Designing a small binder for the quinol monooxygenase YgiN

An arginine stands on a helix of our target, the quinol monooxygenase YgiN from Actinomycetota, between an acidic neighbour and a patch of greasy side chains. What should an 88-residue minibinder offer such a surface? Every structure and binding effect here is computed rather than measured.

The target sequence: MHVMIRSKVGAEHVERSLELLREVYAELDRVRPERLRYASYQLDDKVTFVAFAEMDGPEVLRPLEAFQRYRAALDEFCEDPPELTMLDEVGSYGFR

The starting binder: MTFKEAYELLEEFFSKYPKVKKYAKRALEFLEEAAENGEFEEELKENPELFRELLNHLKGAMYNMLASKKYKEVGEKFKKVVELVENS

Here is the predicted structure of the unmutated complex.
């Protein structure tokens, strides 16, 4: 499945969100879960984050403790919860 | 199933599981807008574009819960509600 996750945090939470997100990528580099591709981007407004995930299902994310901490923090940092949108992949190039 | 019946299923579910209602904010807003536009008594299957939009919001909420270690079990229960709406 392919999904886009859009999150908007309060400006006072941006630095903490980036710190938690760095911990997520440190975990991913260490654990190297098979059948997960994940990329995160910060928009030019600094408060909006967009992530893309390719995975067999959302259960791949449950054992990732840094991801669970990041997700739990977003419940507090976002006025509106992160929005997950289902995608149909059209193509990709050069993502590494 | 009508838009009203879908809304009632969601409100019944979230009366039991209020902590996860926030993940369905988009779906509930979509249904409230349908009510304001006079569409609440219409059948979902007779409005295929609106039906697909509703299902996308419901699936987004469902997968958000299912990705969570904390809300896994509630997410599995919500999945049954989404399947009921989808197969209506």
């Amino acid at each position: 499945m392919h999904v886009m996750i859009r999150s908007k945090v309060g400006a006072e939470h941006v630095e903490r969100s980036l710190e938690l997100l760095r911990e997520v990528y440190a975990e991913l580099d260490r654990v190297r879960p098979e059948r997960l591709r994940y990329a995160s981007y910060q928009l030019d407004d600094k408060v909006t984050f967009v992530a893309f995930a390719e995975m067999d299902g959302p259960e791949v994310l449950r054992p990732l403790e840094a991801f669970q901490r990041y997700r739990a923090a977003l419940d507090e940092f976002c006025e509106d919860p992160p929005e997950l949108t289902m995608l149909d992949e059209v193509g990709s190039y050069g993502f590494r | 199933m009508t838009f009203k019946e879908a809304y009632e299923l969601l409100e019944e579910f979230f009366s039991k599981y209020p902590k996860v209602k926030k993940y369905a904010k988009r779906a509930l807003e979509f249904l409230e807008e349908a009510a304001e536009n006079g569409e609440f008594e219409e059948e979902l299957k007779e409005n295929p574009e609106l039906f697909r939009e509703l299902l996308n919001h419901l699936k987004g909420a469902m997968y958000n819960m299912l990705a969570s270690k904390k809300y896994k079990e509630v997410g599995e229960k919500f999945k049954k509600v989404v399947e009921l709406v989808e197969n209506s």

That arginine is the target's Arg71. Mutations always refer to the binder, and each design is built on and compared with the running best, initially the starting binder.

Can you tell me whether L66P with S68L improves or worsens binding? The prediction is far worse. Binder Leu66, in helix 3, rests against target Pro58 and makes a backbone hydrogen bond to Arg62, while loop residue Ser68 touches target Arg71. The variant has no reliable placement. Proline may disrupt the helix, though we cannot separate it from the new leucine.

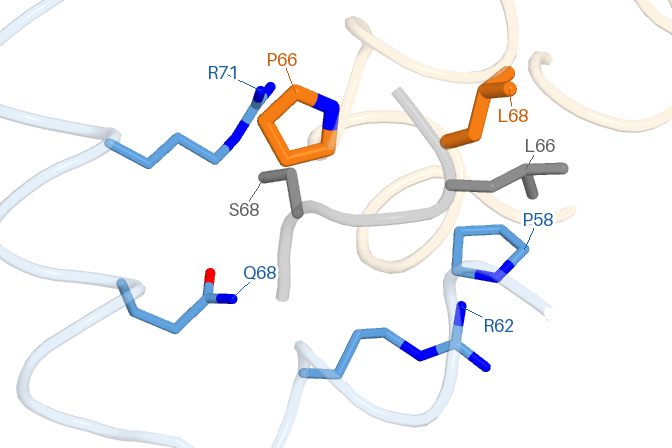
L66P and S68L laid onto the earlier pose near Pro58, Arg62, Gln68 and Arg71, with old side chains gray, new ones orange and target residues blue. Throughout, dashed lines are the polar contacts of just the one model drawn; the text counts only contacts that most of the models share.

In which direction does Y71F push binding? Nowhere, by prediction. Binder Tyr71, in helix 4, only grazes target Arg71 and Asp75, and phenylalanine still brushes the arginine. The hydroxyl apparently contributes little in this design.

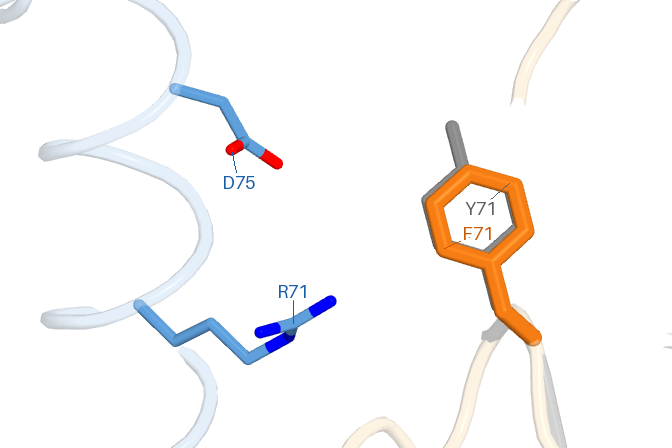
Y71F beside target Arg71 and Asp75.

Should K69N be avoided? No, it boosts predicted binding and becomes the running best. Binder Lys69, in helix 4, touches target Gln68 and bonds to it through the backbone. Asparagine keeps both contacts, lies against target Arg62 and hydrogen-bonds to its backbone. A short, uncharged polar group plausibly suits an arginine's neighbourhood better than another positive charge.

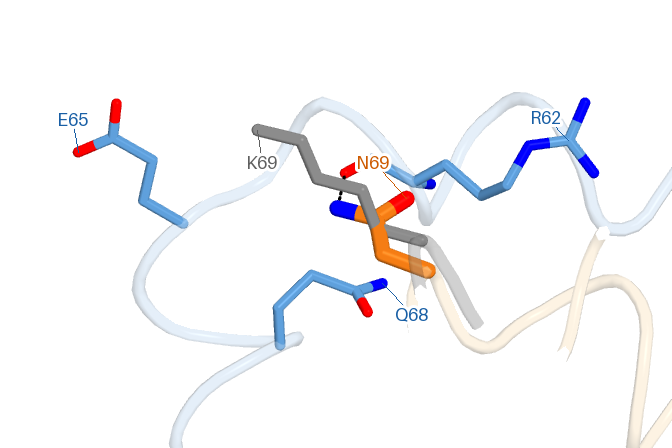
K69N with target Arg62, Glu65 and Gln68.

If we swap in R26Y and S68D, does the binder hold on any differently? Not really, according to the model. In helix 2, Arg26 gives up its salt bridge to target Glu83, while tyrosine bonds to the backbone of target Pro81. Binder Asp68 pairs with target Arg71 but sits near the negative Asp75. Gains and costs may cancel, and neither mutation stays.

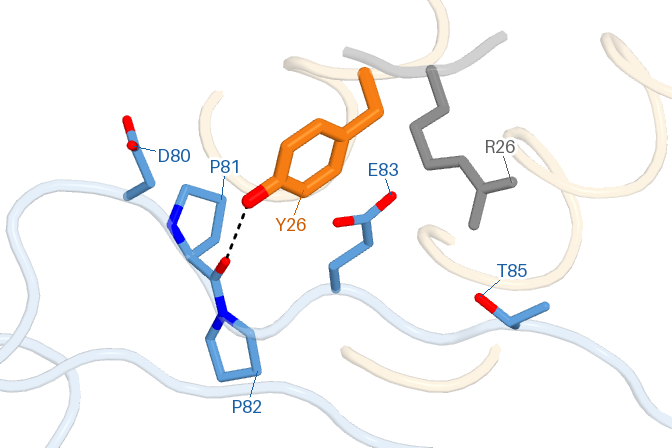
R26Y beside the target stretch from Asp80 to Thr85.

Might Y63L with N69D be expected to bind more poorly? No, binding should be similar, so the running best stands. Binder Tyr63, in helix 3, covers target Met1, Pro58, Leu84 and Met86; leucine trades Met86 for Val3, staying on the greasy patch. Binder Asp69 keeps target Gln68 but loses Arg62, so that contact seems dispensable in this combination.

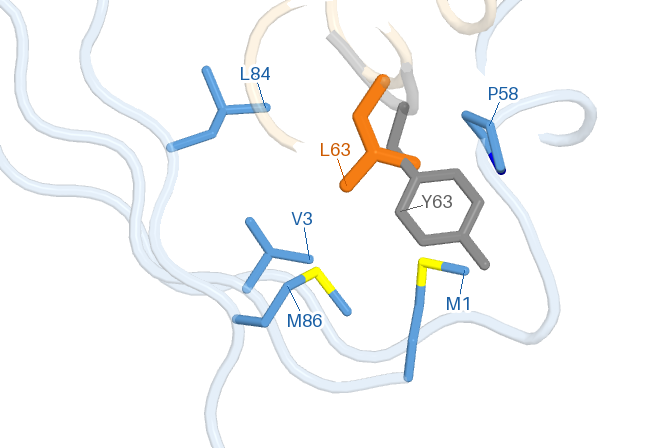
Y63L among target Met1, Val3, Pro58, Leu84 and Met86.

Does R26K with N64E improve complementarity? No, predicted binding worsens. Binder Lys26 preserves the salt bridge to target Glu83. In helix 3, Asn64 hydrogen-bonds to target Arg71 and the backbone of Pro82; glutamate gains a salt bridge to the arginine but loses the Pro82 bond. Perhaps the new charge pair cannot repay that loss.

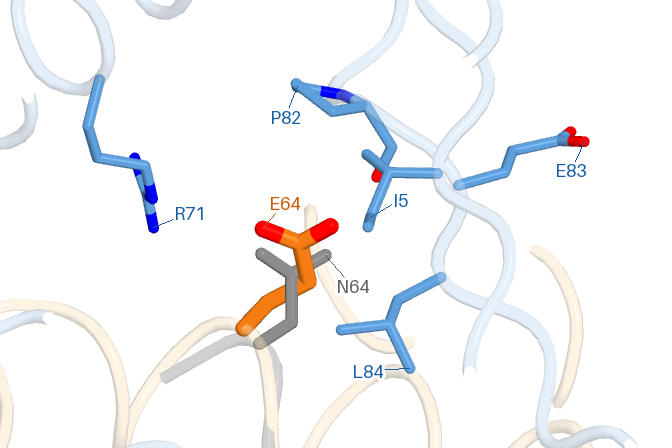
N64E near target Arg71, Pro82 and Leu84.

Do Y63F and A67K improve or worsen binding? They are predicted to worsen it. Binder Phe63 stays on the greasy patch, leaving target Met86 and reaching Val3 and Met55. Replacing little Ala67 in helix 3 sends a lysine among target Pro58, Leu61, Phe67 and Leu84, close to the positive Arg71. Burying that charge is a likely cost, although the pairing leaves it unproven.

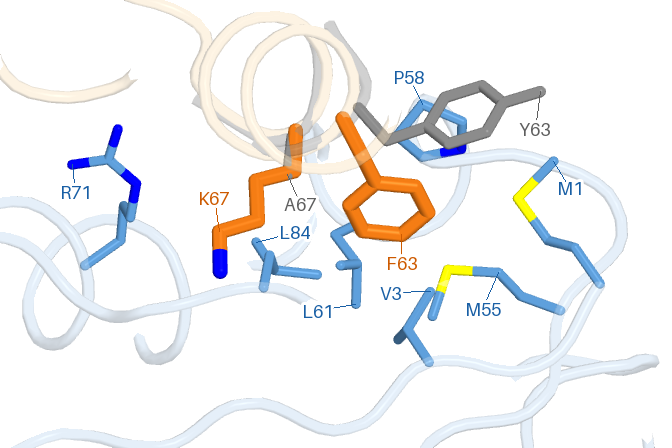
A67K and Y63F near target Met1, Pro58, Leu61, Arg71 and Leu84.

Which way do K59I and N69S push binding? Downward, in the prediction. In helix 3, isoleucine touches target Met86 just as Lys59 does. Binder Ser69 hydrogen-bonds to target Gln68 but abandons Arg62. Serine may be too small here, but aspartate also loses Arg62 with no overall drop, so that loss is an incomplete explanation.

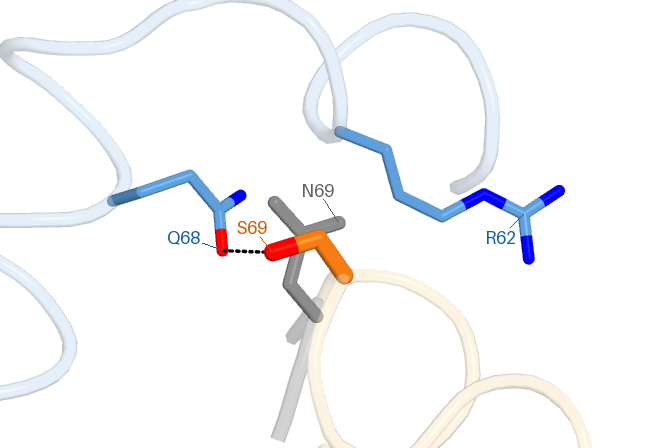
N69S with target Arg62 and Gln68.

Should N64K with L66F be avoided? Yes, predicted binding drops steeply. Binder Lys64 keeps the bond to target Pro82 but loses asparagine's side-chain bond to Arg71, while binder Phe66 retains leucine's contacts. Elsewhere, binder Tyr23 loses its bond to target Asp75. A positive charge near the arginine or an oversized ring could be responsible.

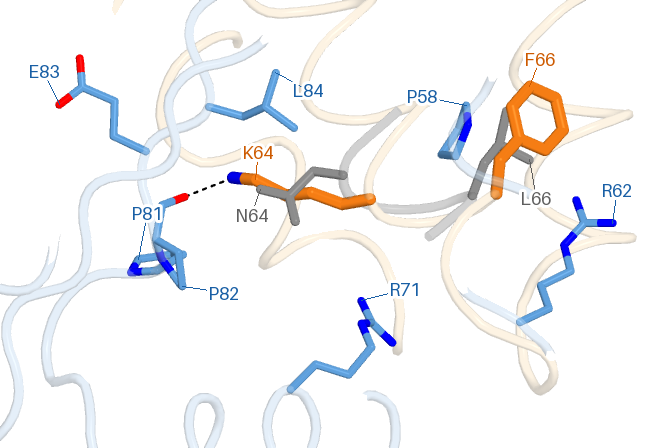
N64K and L66F near target Pro58, Arg62, Arg71 and Pro82.

With N56D and K72Y swapped in, does the hold change? Yes, the modelled hold is better, and both join the running best. Position 56, in helix 3, only skims target Met86 either way. In helix 4, tyrosine replaces lysine against target Arg62, where an uncharged ring may be the more comfortable partner. Binder Asn69 adds a bond to Arg62, and binder Arg52 pairs with target Asp88. The credit belongs to the two mutations together.

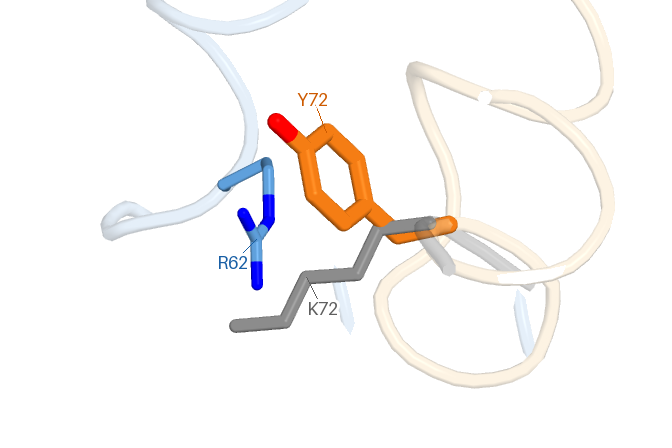
K72Y beside target Arg62.

Might K22Q with N69Q bind more poorly? Yes, poorer binding is expected. Loop position 22 touches target Pro81 with either side chain. Binder Gln69 retains target Gln68 but forfeits all of asparagine's contacts with Arg62. The amide is the same, so its extra length may be the trouble.

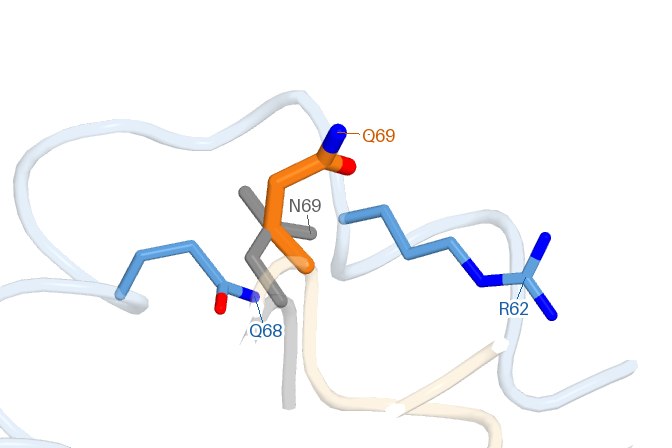
N69Q with target Arg62 and Gln68.

Does K22G with Y23R improve complementarity? Yes, predicted binding improves, and we carry both forward. Binder Gly22 all but releases target Pro81, which binder Lys21 takes up. In helix 2, Tyr23 bonds to target Arg71 and Asp75; arginine instead lies along target Glu83 and bonds to the backbone of Leu84. Binder Lys70 now pairs with target Asp75. Glycine's flexibility may help the arginine reach this acidic strand, but neither is tested alone.

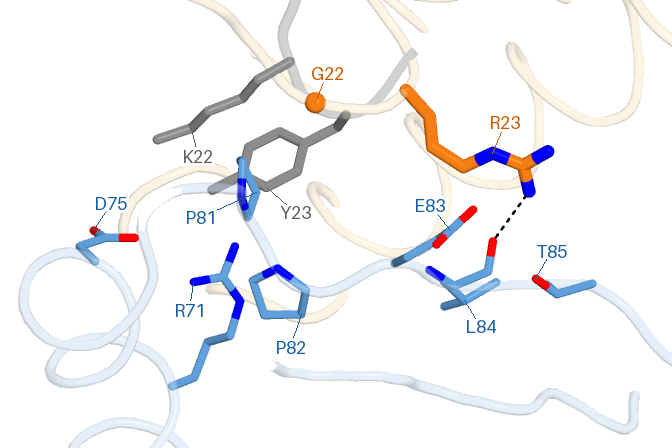
Y23R and K22G near target Arg71, Asp75, Pro81, Glu83 and Leu84.

Can you tell me whether L44K helps or hurts? It hurts predicted binding. Neither side chain at this loop position keeps contact with the target, yet binder Arg23 loses its bond to target Leu84. Direct contacts do not explain this; the leucine may support the binder's fold.

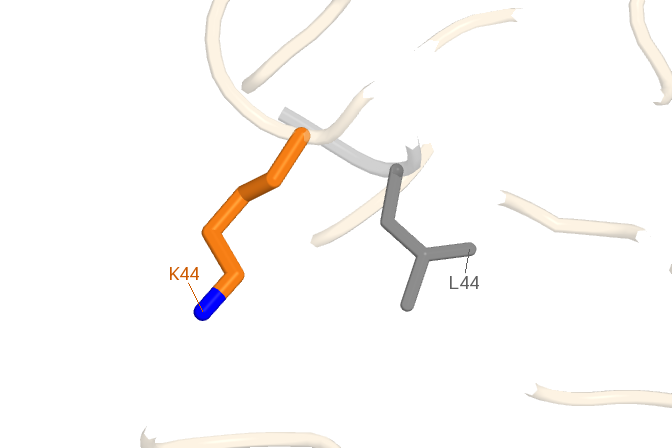
L44K, with no target residue near enough to draw.

In which direction do E53R and N64S push binding? Downward, as modelled. Position 53, in helix 3, stays clear of the target. Binder Ser64 reaches target Arg71 and Leu84 but loses the Pro82 backbone bond, perhaps through shorter reach. Binder Arg23 also leaves the strand for target Asp75, close to the like-charged Arg71.

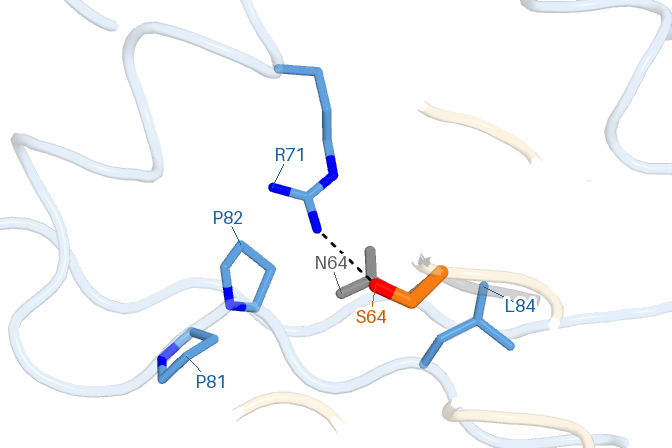
N64S near target Arg71, Pro81, Pro82 and Leu84.

Should D56I with Y71N be avoided? Yes, expected binding falls sharply. Binder Ile56 loses a faint contact with target Met86. Binder Tyr71 by now lies against target Arg71 and Asp75 and hydrogen-bonds to the latter; asparagine holds neither, and the binder shifts position. The ring may have become an anchor.

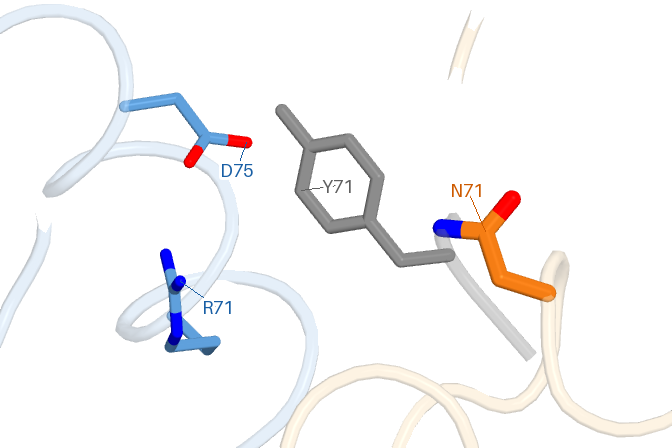
Y71N with target Arg71 and Asp75.

If we swap in Y63R and Y71F, does the binder hold on differently? Yes, it loses much of its predicted hold and again shifts. Of tyrosine's four target partners, binder Arg63 keeps only Met86, as we might expect of a charge on a greasy patch. Binder Phe71 loses target Arg71 and Asp75. Y71F alone is neutral earlier, but Tyr71 has since gained a hydrogen bond, so both mutations may contribute.

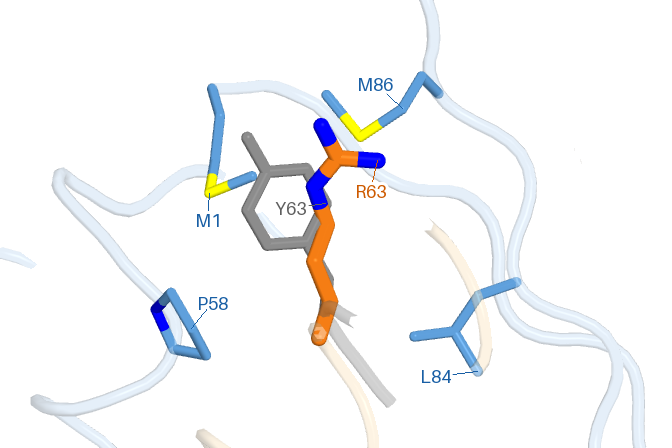
Y63R near target Met1, Pro58, Leu84 and Met86.

Might E29K with N64S bind more poorly? Yes, the prediction is weaker. Position 29, in helix 2, has no lasting target contact. Binder Ser64 again lacks the bond to target Pro82, now only brushing Arg71 and Leu84, and binder Arg23 again leaves the strand. Two similar results with different partners point toward the serine.

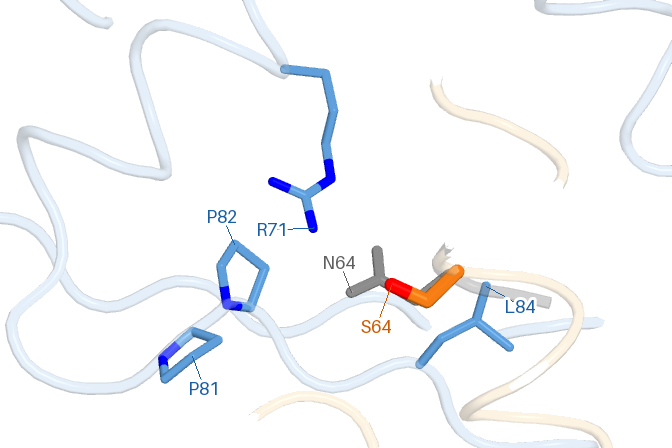
N64S with target Arg71, Pro81, Pro82 and Leu84.

The best design overall carries K22G, Y23R, N56D, K69N and K72Y, and is predicted to bind far better than the start, with a confidently modelled interface.

Its sequence: MTFKEAYELLEEFFSKYPKVKGRAKRALEFLEEAAENGEFEEELKENPELFRELLDHLKGAMYNMLASNKYYEVGEKFKKVVELVENS

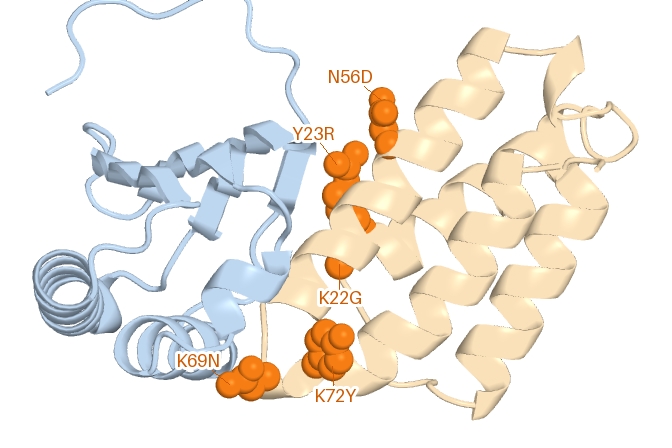
The final complex, with the target pale blue, the binder pale orange and changed side chains as orange spheres.

So what does this target want? The predictions favor a hydrophobic side chain at binder position 63 over target Met1, Pro58, Leu84 and Met86, with Leu66 and a small Ala67 against Pro58. They favor asparagine at 64, bonding to the backbone of target Pro82, and at 69, spanning target Arg62 and Gln68. Binder tyrosines suit the target's arginines, Tyr72 against Arg62 and Tyr71 against Arg71 and Asp75. Positive charge belongs by the acids: binder Arg23, alongside Gly22, and Arg26 at target Glu83, and binder Lys70 at target Asp75.

The predictions discourage positive charge at binder positions 63, 64 and 67, proline or phenylalanine at 66, serine or glutamate at 64, serine or glutamine at 69, and asparagine at 71, though all these lessons come from paired mutations. They also favor keeping binder Leu44, which has no steady contact with the target at all.